Side-chain changes in an antibody Fv against a putative bacterial protease

The target is a putative protease from bacteria: MDKQTEGTVVSVKKQWWLKVNTKMLRMGPLDGTTFPHIAKVKYSVDGTEYSKLVWINAGHPVPKVGDTVHVRYRSDKPKKAKVL

The starting Fv, with heavy and light chains each numbered sequentially: VH: QVQLVQSGAEVKKPGASVKVSCKAFGYTDSVYAIHWVRQAPGQGLEWVGWIFMQVPGIRYAQKFQGRVTMTRDTSISTAYMELSRLRSDDTAVYYCARRDLEELNVIDSWGQGTMVTVSS VL: DIQMTQSPSSVSASVGDRVTIACQASQYIDDYVNWYQQRPGKAPQLLIYKASTLYSGVPSRFSGSGSGTDFTLTINSLQPEDFATYYCQQLYSYSVTFGGGTKLEIK

Computed backbone of the complex, before any changes:
């Protein structure tokens, strides 16, 4: 059974080495560059704390540390989770 | 502090495959990539590719595309590099190295190296 | 791929000398250059990251400079333990490249 809980974003790390140029108009080698990010989310299930890493593609909204997010997890395996 | 321990030396014939392992000890909940870098005897460092350990992501150097496969087993913090259709110029020491994605974003830890010898 | 051209390929110097090693990138890479020391029979070790920042535990006689395409590693007052090969490396893109290396031999 899938269940939901709230998680908190505890870190967000820009992956500057994985630059993606997303602009249609290019004026130089770094014109239009965006970066992917890795966020870490903590959540609790029955008093046990878990964490999950979230890959954020370049150009997608980047959460802030402290943000609340929703986490869907398997009731039989709480570390098997997806951040919604 | 992170320590990387690699599998032992291998001797292979041309046409065979080799699979080298790299087990990480220390920080297990940090976000990192494992890079594979080889060094032929008396030669410089040559990047083979990288794999993310806790999220999806793999890149191979163009030279090795089609012959290299990188995998991981996160339950034992171990990365693998398999190189197929070996030839004598694949003889090298193969290093794994950790790139910390959360702090300095640098390669700050290297395994001891695995000698792979390809000879008939 | 970004090519890193390192020079000289080898250098012979005396204890106490100042040695400078150059590295040139084939395109703009800002300051995303690292430097490594590799002693014979050992894995490489990080010396300098982001062109000029000394990694923890590295002696202050090592320094790095440069941005854009031209970078240098300088060893002030060469010591016997500095006998090694030195590599520059770009980390600007997902495709990593190393310079060809500079072998430092101490007379």
């Amino acid at each position: 059974m899938d269940k939901q809980t709230e998680g908190t974003v505890v870190s967000v790390k820009k992956q500057w080495w994985l630059k993606v140029n997303t602009k249609m108009l290019r004026m130089g080698p770094l014109d239009g560059t965006t970066f992917p990010h890795i966020a870490k989310v903590k959540y609790s299930v029955d008093g046990t704390e878990y964490s999950k890493l979230v890959w954020i593609n370049a150009g997608h909204p980047v959460p802030k540390v402290g943000d609340t997010v929703h986490v869907r997890y398997r009731s039989d395996k709480p570390k098997k989770a997806k951040v919604l | 502090q992170v320590q990387l321990v690699q599998s032992g030396a291998e001797v292979k014939k041309p046409g065979a495959s080799v699979k080298v392992s790299c087990k990480a000890f220390g920080y297990t909940d940090s976000v990192y990539a494992i890079h594979w870098v080889r060094q032929a005897p008396g030669q410089g460092l040559e990047w083979v590719g990288w794999i993310f350990m806790q999220v999806p992501g793999i890149r191979y150097a163009q030279k090795f595309q089609g012959r290299v496969t990188m995998t991981r087993d996160t339950s034992i913090s171990t990365a693998y590099m398999e190189l197929s259709r070996l030839r004598s110029d694949d003889t090298a020491v193969y290093y794994c190295a950790r790139r910390d994605l959360e702090e300095l974003n640098v390669i700050d830890s290297w395994g001891q190296g695995t000698m792979v010898t390809v000879s008939s | 791929d970004i090519q890193m051209t390192q020079s000289p390929s080898s250098v012979s110097a005396s204890v106490g000398d100042r040695v400078t090693i150059a590295c040139q990138a084939s395109q703009y890479i800002d300051d995303y250059v690292n430097w490594y020391q590799q002693r014979p029979g050992k894995a490489p070790q990080l010396l300098i990251y982001k062109a000029s920042t000394l990694y923890s535990g590295v002696p202050s006689r090592f320094s790095g400079s440069g941005s854009g395409t031209d970078f240098t590693l300088t060893i002030n007052s060469l010591q016997p333990e500095d006998f090694a090969t030195y590599y520059c490396q770009q980390l600007y893109s997902y495709s990593v490249t190393f310079g060809g290396g500079t072998k430092l031999e101490i007379k």

None of these antibodies has been made or assayed, so every structure and binding effect here is a prediction.

1. Q: What does heavy L101I + light Y92W do to the starting sequence? A: The pair is expected to reduce affinity. Heavy L101, in CDR-H3, rests against target Q15, W17 and I38 and makes a backbone hydrogen bond to Q15, while light Y92, in CDR-L3, only grazes target W16, W17 and K19. The candidate cannot be placed reliably on the target, and neither change can be blamed alone. The start remains the parent sequence.

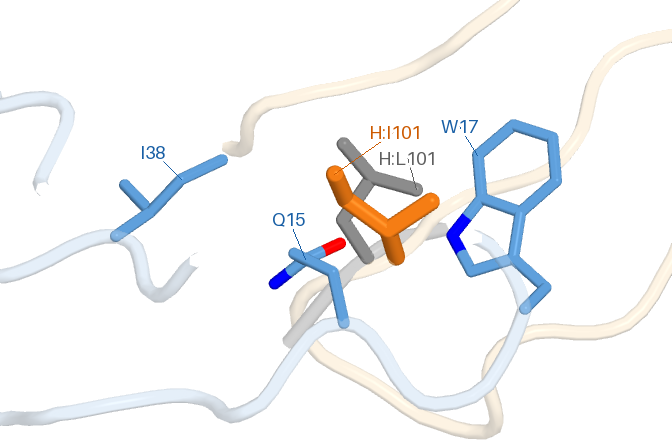
Heavy L101I is shown with the old side chain in gray, the new one in orange, and target Q15, W17 and I38 in blue. Each close-up shows one of several predicted models, with close polar atoms joined by dashes; the description keeps to bonds found in a majority of the models.

2. Q: How does heavy F52I, in CDR-H2, fare? A: Computed binding is about the same. The phenylalanine touches target W17, L18 and W55, whereas isoleucine keeps only W55. A smaller hydrophobic side chain apparently suffices here, but it offers no advantage and is not kept.

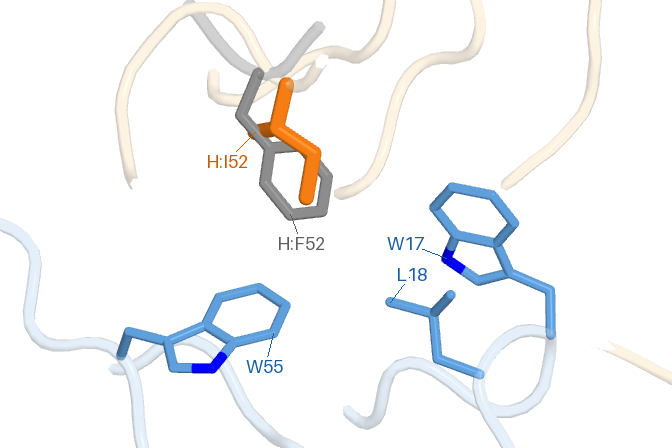
Heavy F52I is shown with target W17, L18 and W55.

3. Q: What if heavy R99D reverses a charge in CDR-H3? A: The predicted effect is negative, and the change is dropped. The arginine lies against target W17, and the aspartate candidate has no dependable bound model. A short, negatively charged side chain may be a poor neighbor for the electron-rich tryptophan ring.

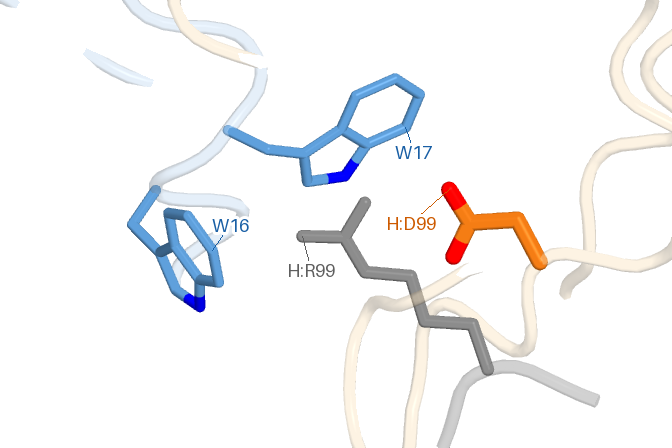
Heavy R99D appears beside target W16 and W17.

4. Q: What comes of heavy F52I + heavy L101Q? A: This candidate is predicted to bind worse and is set aside. Its placement is too uncertain to show what becomes of either position's contact with target W17. Since heavy F52I alone is roughly neutral, suspicion falls on the polar glutamine, though the changes could interact.

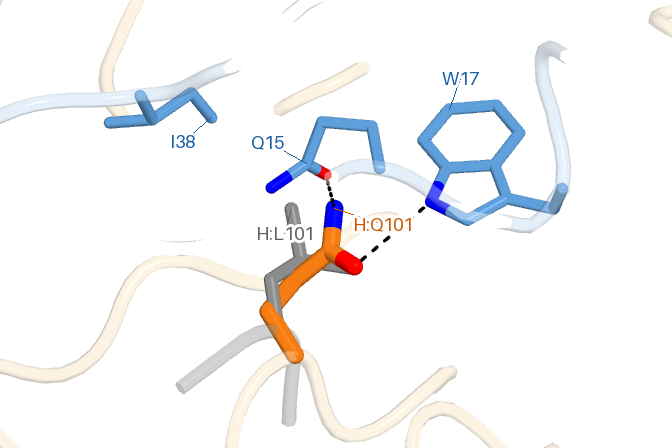
Heavy L101Q is drawn with target Q15, W17 and I38.

5. Q: How does heavy R99V compare with the parent sequence? A: Predicted affinity is essentially unchanged, and arginine stays. Valine makes no lasting target contact, and light Y94 loses its backbone hydrogen bond with target W17. Meanwhile, heavy L104 gains a backbone hydrogen bond to target W16, and heavy N105 settles against target Q15 and W17. These gains may offset the losses, so a positive charge at heavy 99 seems dispensable.

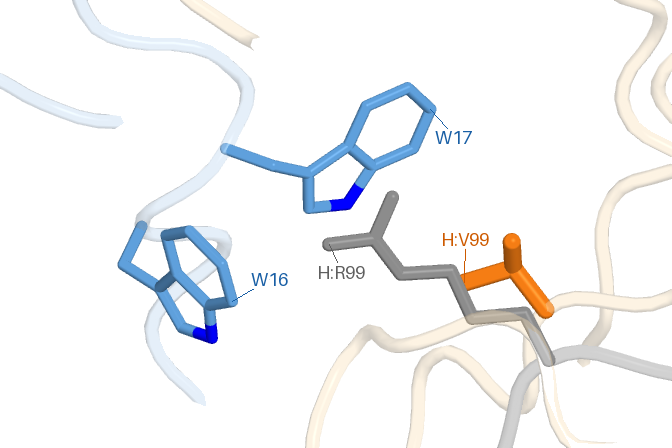
Heavy R99V is shown near target W16 and W17.

6. Q: What happens with heavy N105D + light Y92E? A: Computed binding goes down, and neither change is retained. Heavy N105, in CDR-H3, skims target K14 through W17, and light Y92 is similarly peripheral. Placing acidic groups near the target's tryptophans may cost them favorable contact with water, but there is no trustworthy model of the complex to confirm this.

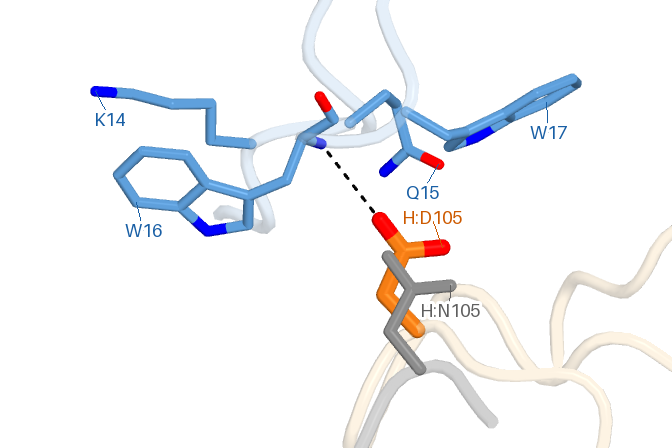
Heavy N105D appears with target K14, Q15, W16 and W17.

7. Q: What does heavy L101Q do by itself? A: It is expected to hurt binding, so leucine stays. No reliable bound arrangement emerges, but the result shows that glutamine carries a penalty without heavy F52I. The surface around target W17 and I38 probably suits a nonpolar leucine better than an amide that needs hydrogen-bond partners.

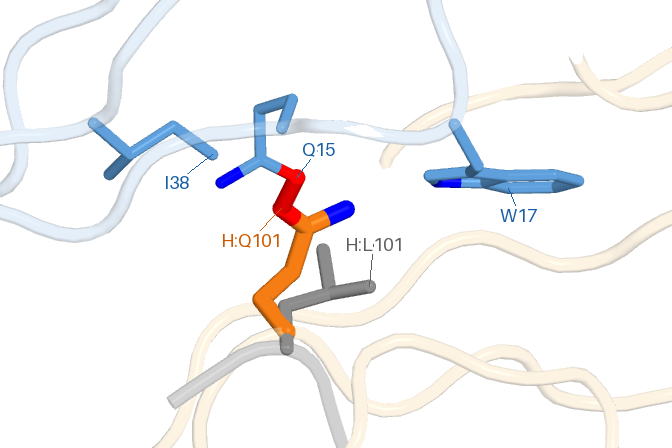
Heavy L101Q is shown beside target Q15, W17 and I38.

8. Q: What is the effect of heavy V31I, in CDR-H1? A: It is expected to enhance affinity greatly. Valine contacts target I38 and L53, and isoleucine keeps both while also reaching target W55. The extra carbon plausibly fills out the fit against this hydrophobic patch on the target's strands. This candidate becomes the parent sequence.

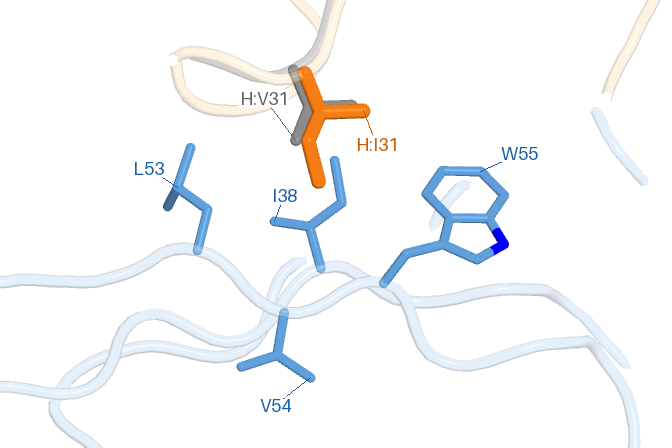
Heavy V31I is shown with target I38, L53, V54 and W55, the old binder overlaid on the new pose.

9. Q: Where does heavy W50V, in CDR-H2, lead? A: Computed binding goes down sharply, and the change is discarded. The tryptophan lies against target W17 and L18, whereas valine scarcely reaches W17. A small side chain seems unable to cover this target loop as the broad ring does.

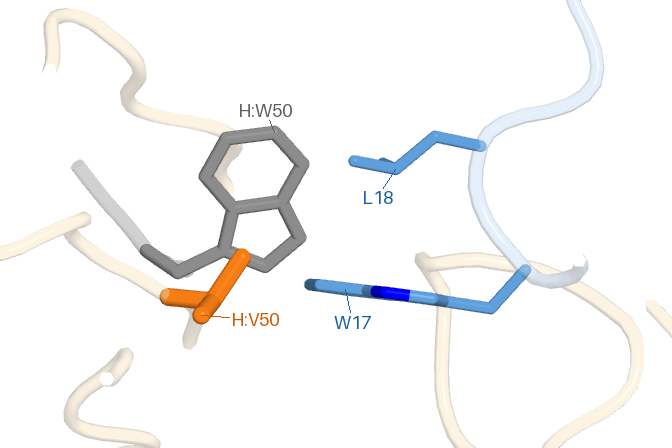
Heavy W50V is drawn with target W17 and L18.

10. Q: What about heavy W50I + heavy E103Y? A: The predicted effect is strongly negative, so the parent sequence stands. Heavy E103, in CDR-H3, only brushes target K13, and the candidate's own contacts cannot be assigned with confidence. Losing the heavy W50 ring is the likelier cause given the valine result, although this pair does not isolate it.

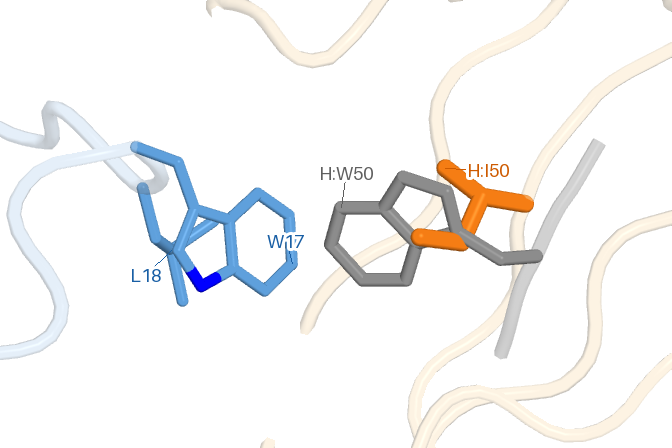
Heavy W50I appears next to target W17 and L18.

11. Q: How does light Y94A, in CDR-L3, turn out? A: The candidate is predicted to bind better. In the current parent sequence, the tyrosine makes only glancing contact with target W17 and L18. Alanine sits against W17 and forms the backbone-to-backbone hydrogen bond with it that tyrosine makes in the starting model. Less bulk may let the main chains meet more easily, and the change is carried forward.

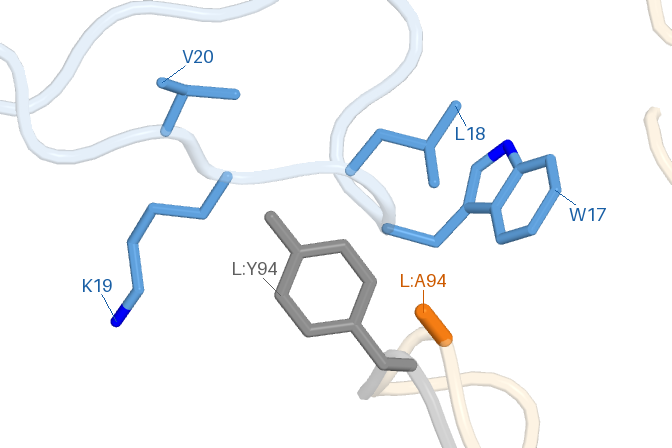
Light Y94A is shown with target W17, L18, K19 and V20.

12. Q: What follows from heavy E102F + light L91D? A: Computed binding goes up. In the parent sequence, heavy E102 of CDR-H3 hydrogen-bonds to target S11 and touches target L53. Phenylalanine spreads across target S11, K13, I38, K40 and L53, with a backbone hydrogen bond to K13, and heavy L101 gains contact with target W55. In CDR-L3, light 91 gives up a backbone hydrogen bond to target W16 and is left with marginal contact. The ring plausibly suits the target's hydrophobic residues and lysine stems, but neither change is tried alone. Both enter the parent sequence.

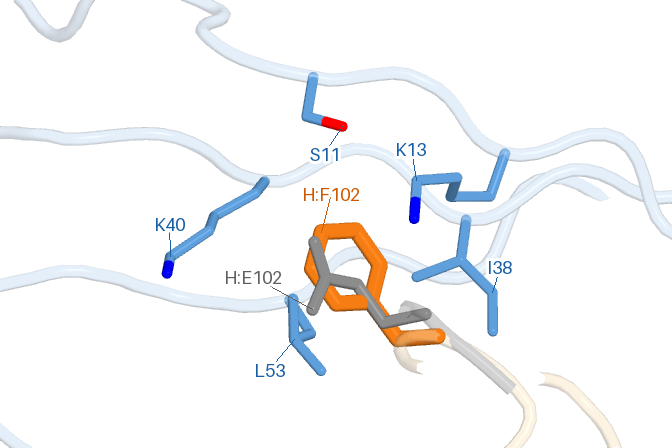
Heavy E102F is drawn among target S11, K13, I38, K40 and L53.

13. Q: What do the tyrosines of heavy I31Y + heavy L101Y do? A: They are expected to reduce affinity greatly and are not kept. Heavy Y31 retains the isoleucine's contacts, adds target V54 and hydrogen-bonds to the backbone of target W55. Heavy Y101 holds on to target Q15 and W17 but loses W55. Elsewhere, heavy E103 gains a backbone hydrogen bond to target K13, while heavy D29 loses its salt bridge with target K79 and heavy F102 leaves target S11. The larger rings may displace their neighbors, a reminder that new contacts need not mean a better fit.

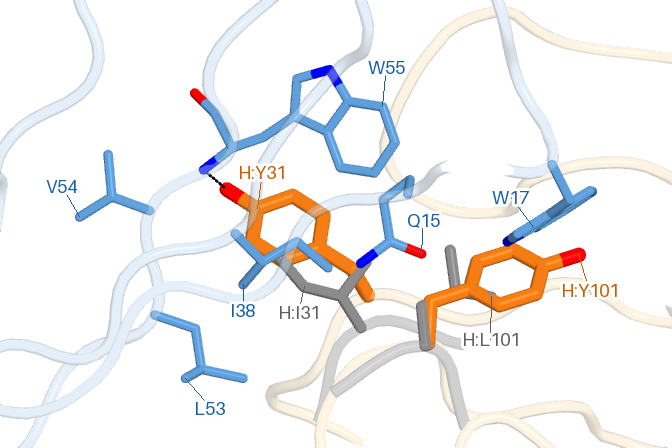
Heavy I31Y + heavy L101Y is shown with target Q15, W17, I38, L53, V54 and W55.

14. Q: What is the result of heavy N105T? A: It is predicted to bind worse, so asparagine stays. In this parent sequence, heavy N105 hydrogen-bonds to target Q15, while threonine holds no steady contact. Heavy L101 also loses target W55, although heavy E103 gains a backbone hydrogen bond to target K13. Threonine's hydroxyl may lack the reach or geometry of the amide.

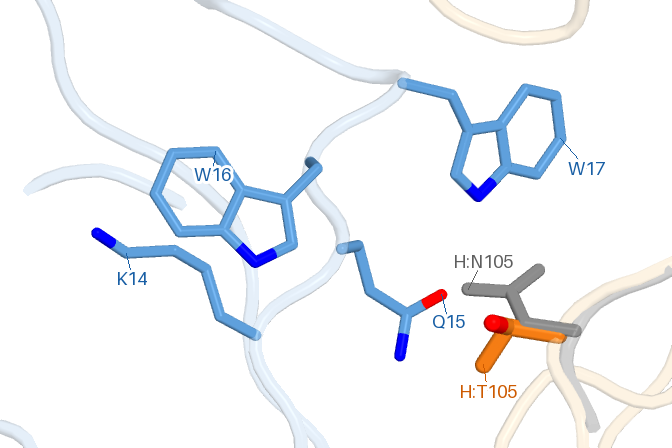
Heavy N105T appears beside target K14, Q15, W16 and W17.

15. Q: How does heavy G57M + heavy R99K fare? A: The pair is expected to hurt binding and is dropped. In CDR-H2, methionine reaches target L18 where glycine has no stable contact, and lysine lies against target W17 as arginine does. However, the salt bridge from heavy D29 to target K79 disappears, as does the contact of heavy L101 with target W55. These indirect losses may outweigh the gain, but which change causes them is unclear.

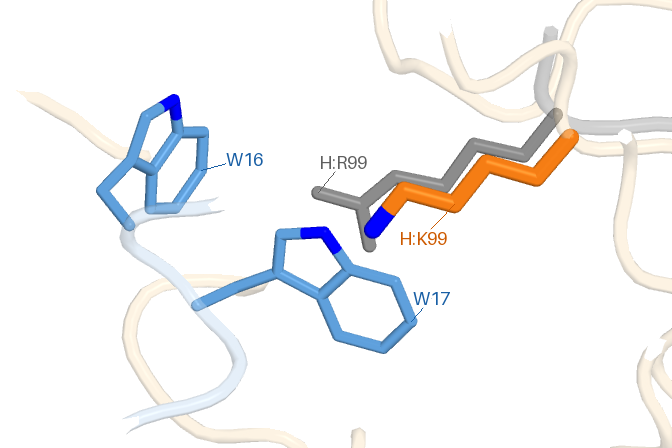
Heavy R99K is shown with target W16 and W17.

The best design in the series is candidate 12, which carries heavy V31I + heavy E102F + light L91D + light Y94A and is predicted to bind far better than the start.

Its sequence is: VH: QVQLVQSGAEVKKPGASVKVSCKAFGYTDSIYAIHWVRQAPGQGLEWVGWIFMQVPGIRYAQKFQGRVTMTRDTSISTAYMELSRLRSDDTAVYYCARRDLFELNVIDSWGQGTMVTVSS VL: DIQMTQSPSSVSASVGDRVTIACQASQYIDDYVNWYQQRPGKAPQLLIYKASTLYSGVPSRFSGSGSGTDFTLTINSLQPEDFATYYCQQDYSASVTFGGGTKLEIK

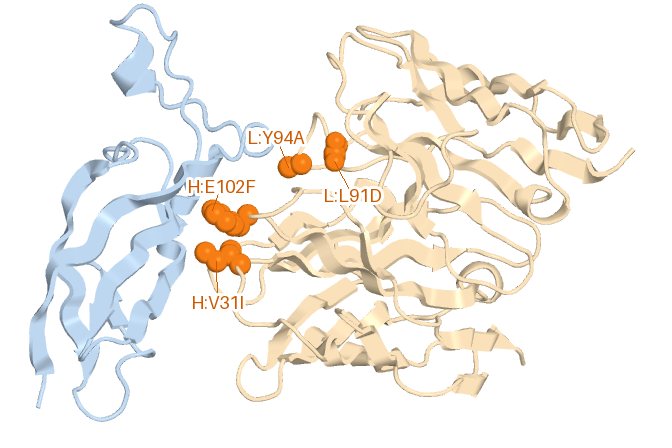
The whole final complex is shown with the target in pale blue, the binder in pale orange, and side chains that differ from the start as orange spheres.

The predictions favor well-fitted hydrophobic contact with two neighboring parts of this target. On the strands bearing target I38, L53 and W55, they favor isoleucine at heavy 31, the largest gain from a single change, and phenylalanine at heavy 102, assessed only alongside light L91D. Leucine at heavy 101 bridges from there to the loop around target W17. That loop is best served by a broad tryptophan at heavy 50 and a small alanine at light 94, with light Y32 against target W16. The models also support keeping the hydrogen bond from heavy N105 to target Q15 and, less directly, the salt bridge from heavy D29 to target K79.

In the starting sequence, heavy 52 tolerates isoleucine and heavy 99 tolerates valine. The predictions argue against shrinking heavy 50, or placing glutamine at heavy 101, aspartate at heavy 99 or threonine at heavy 105. They also disfavor paired tyrosines at heavy 31 and 101, and paired acids at heavy 105 and light 92.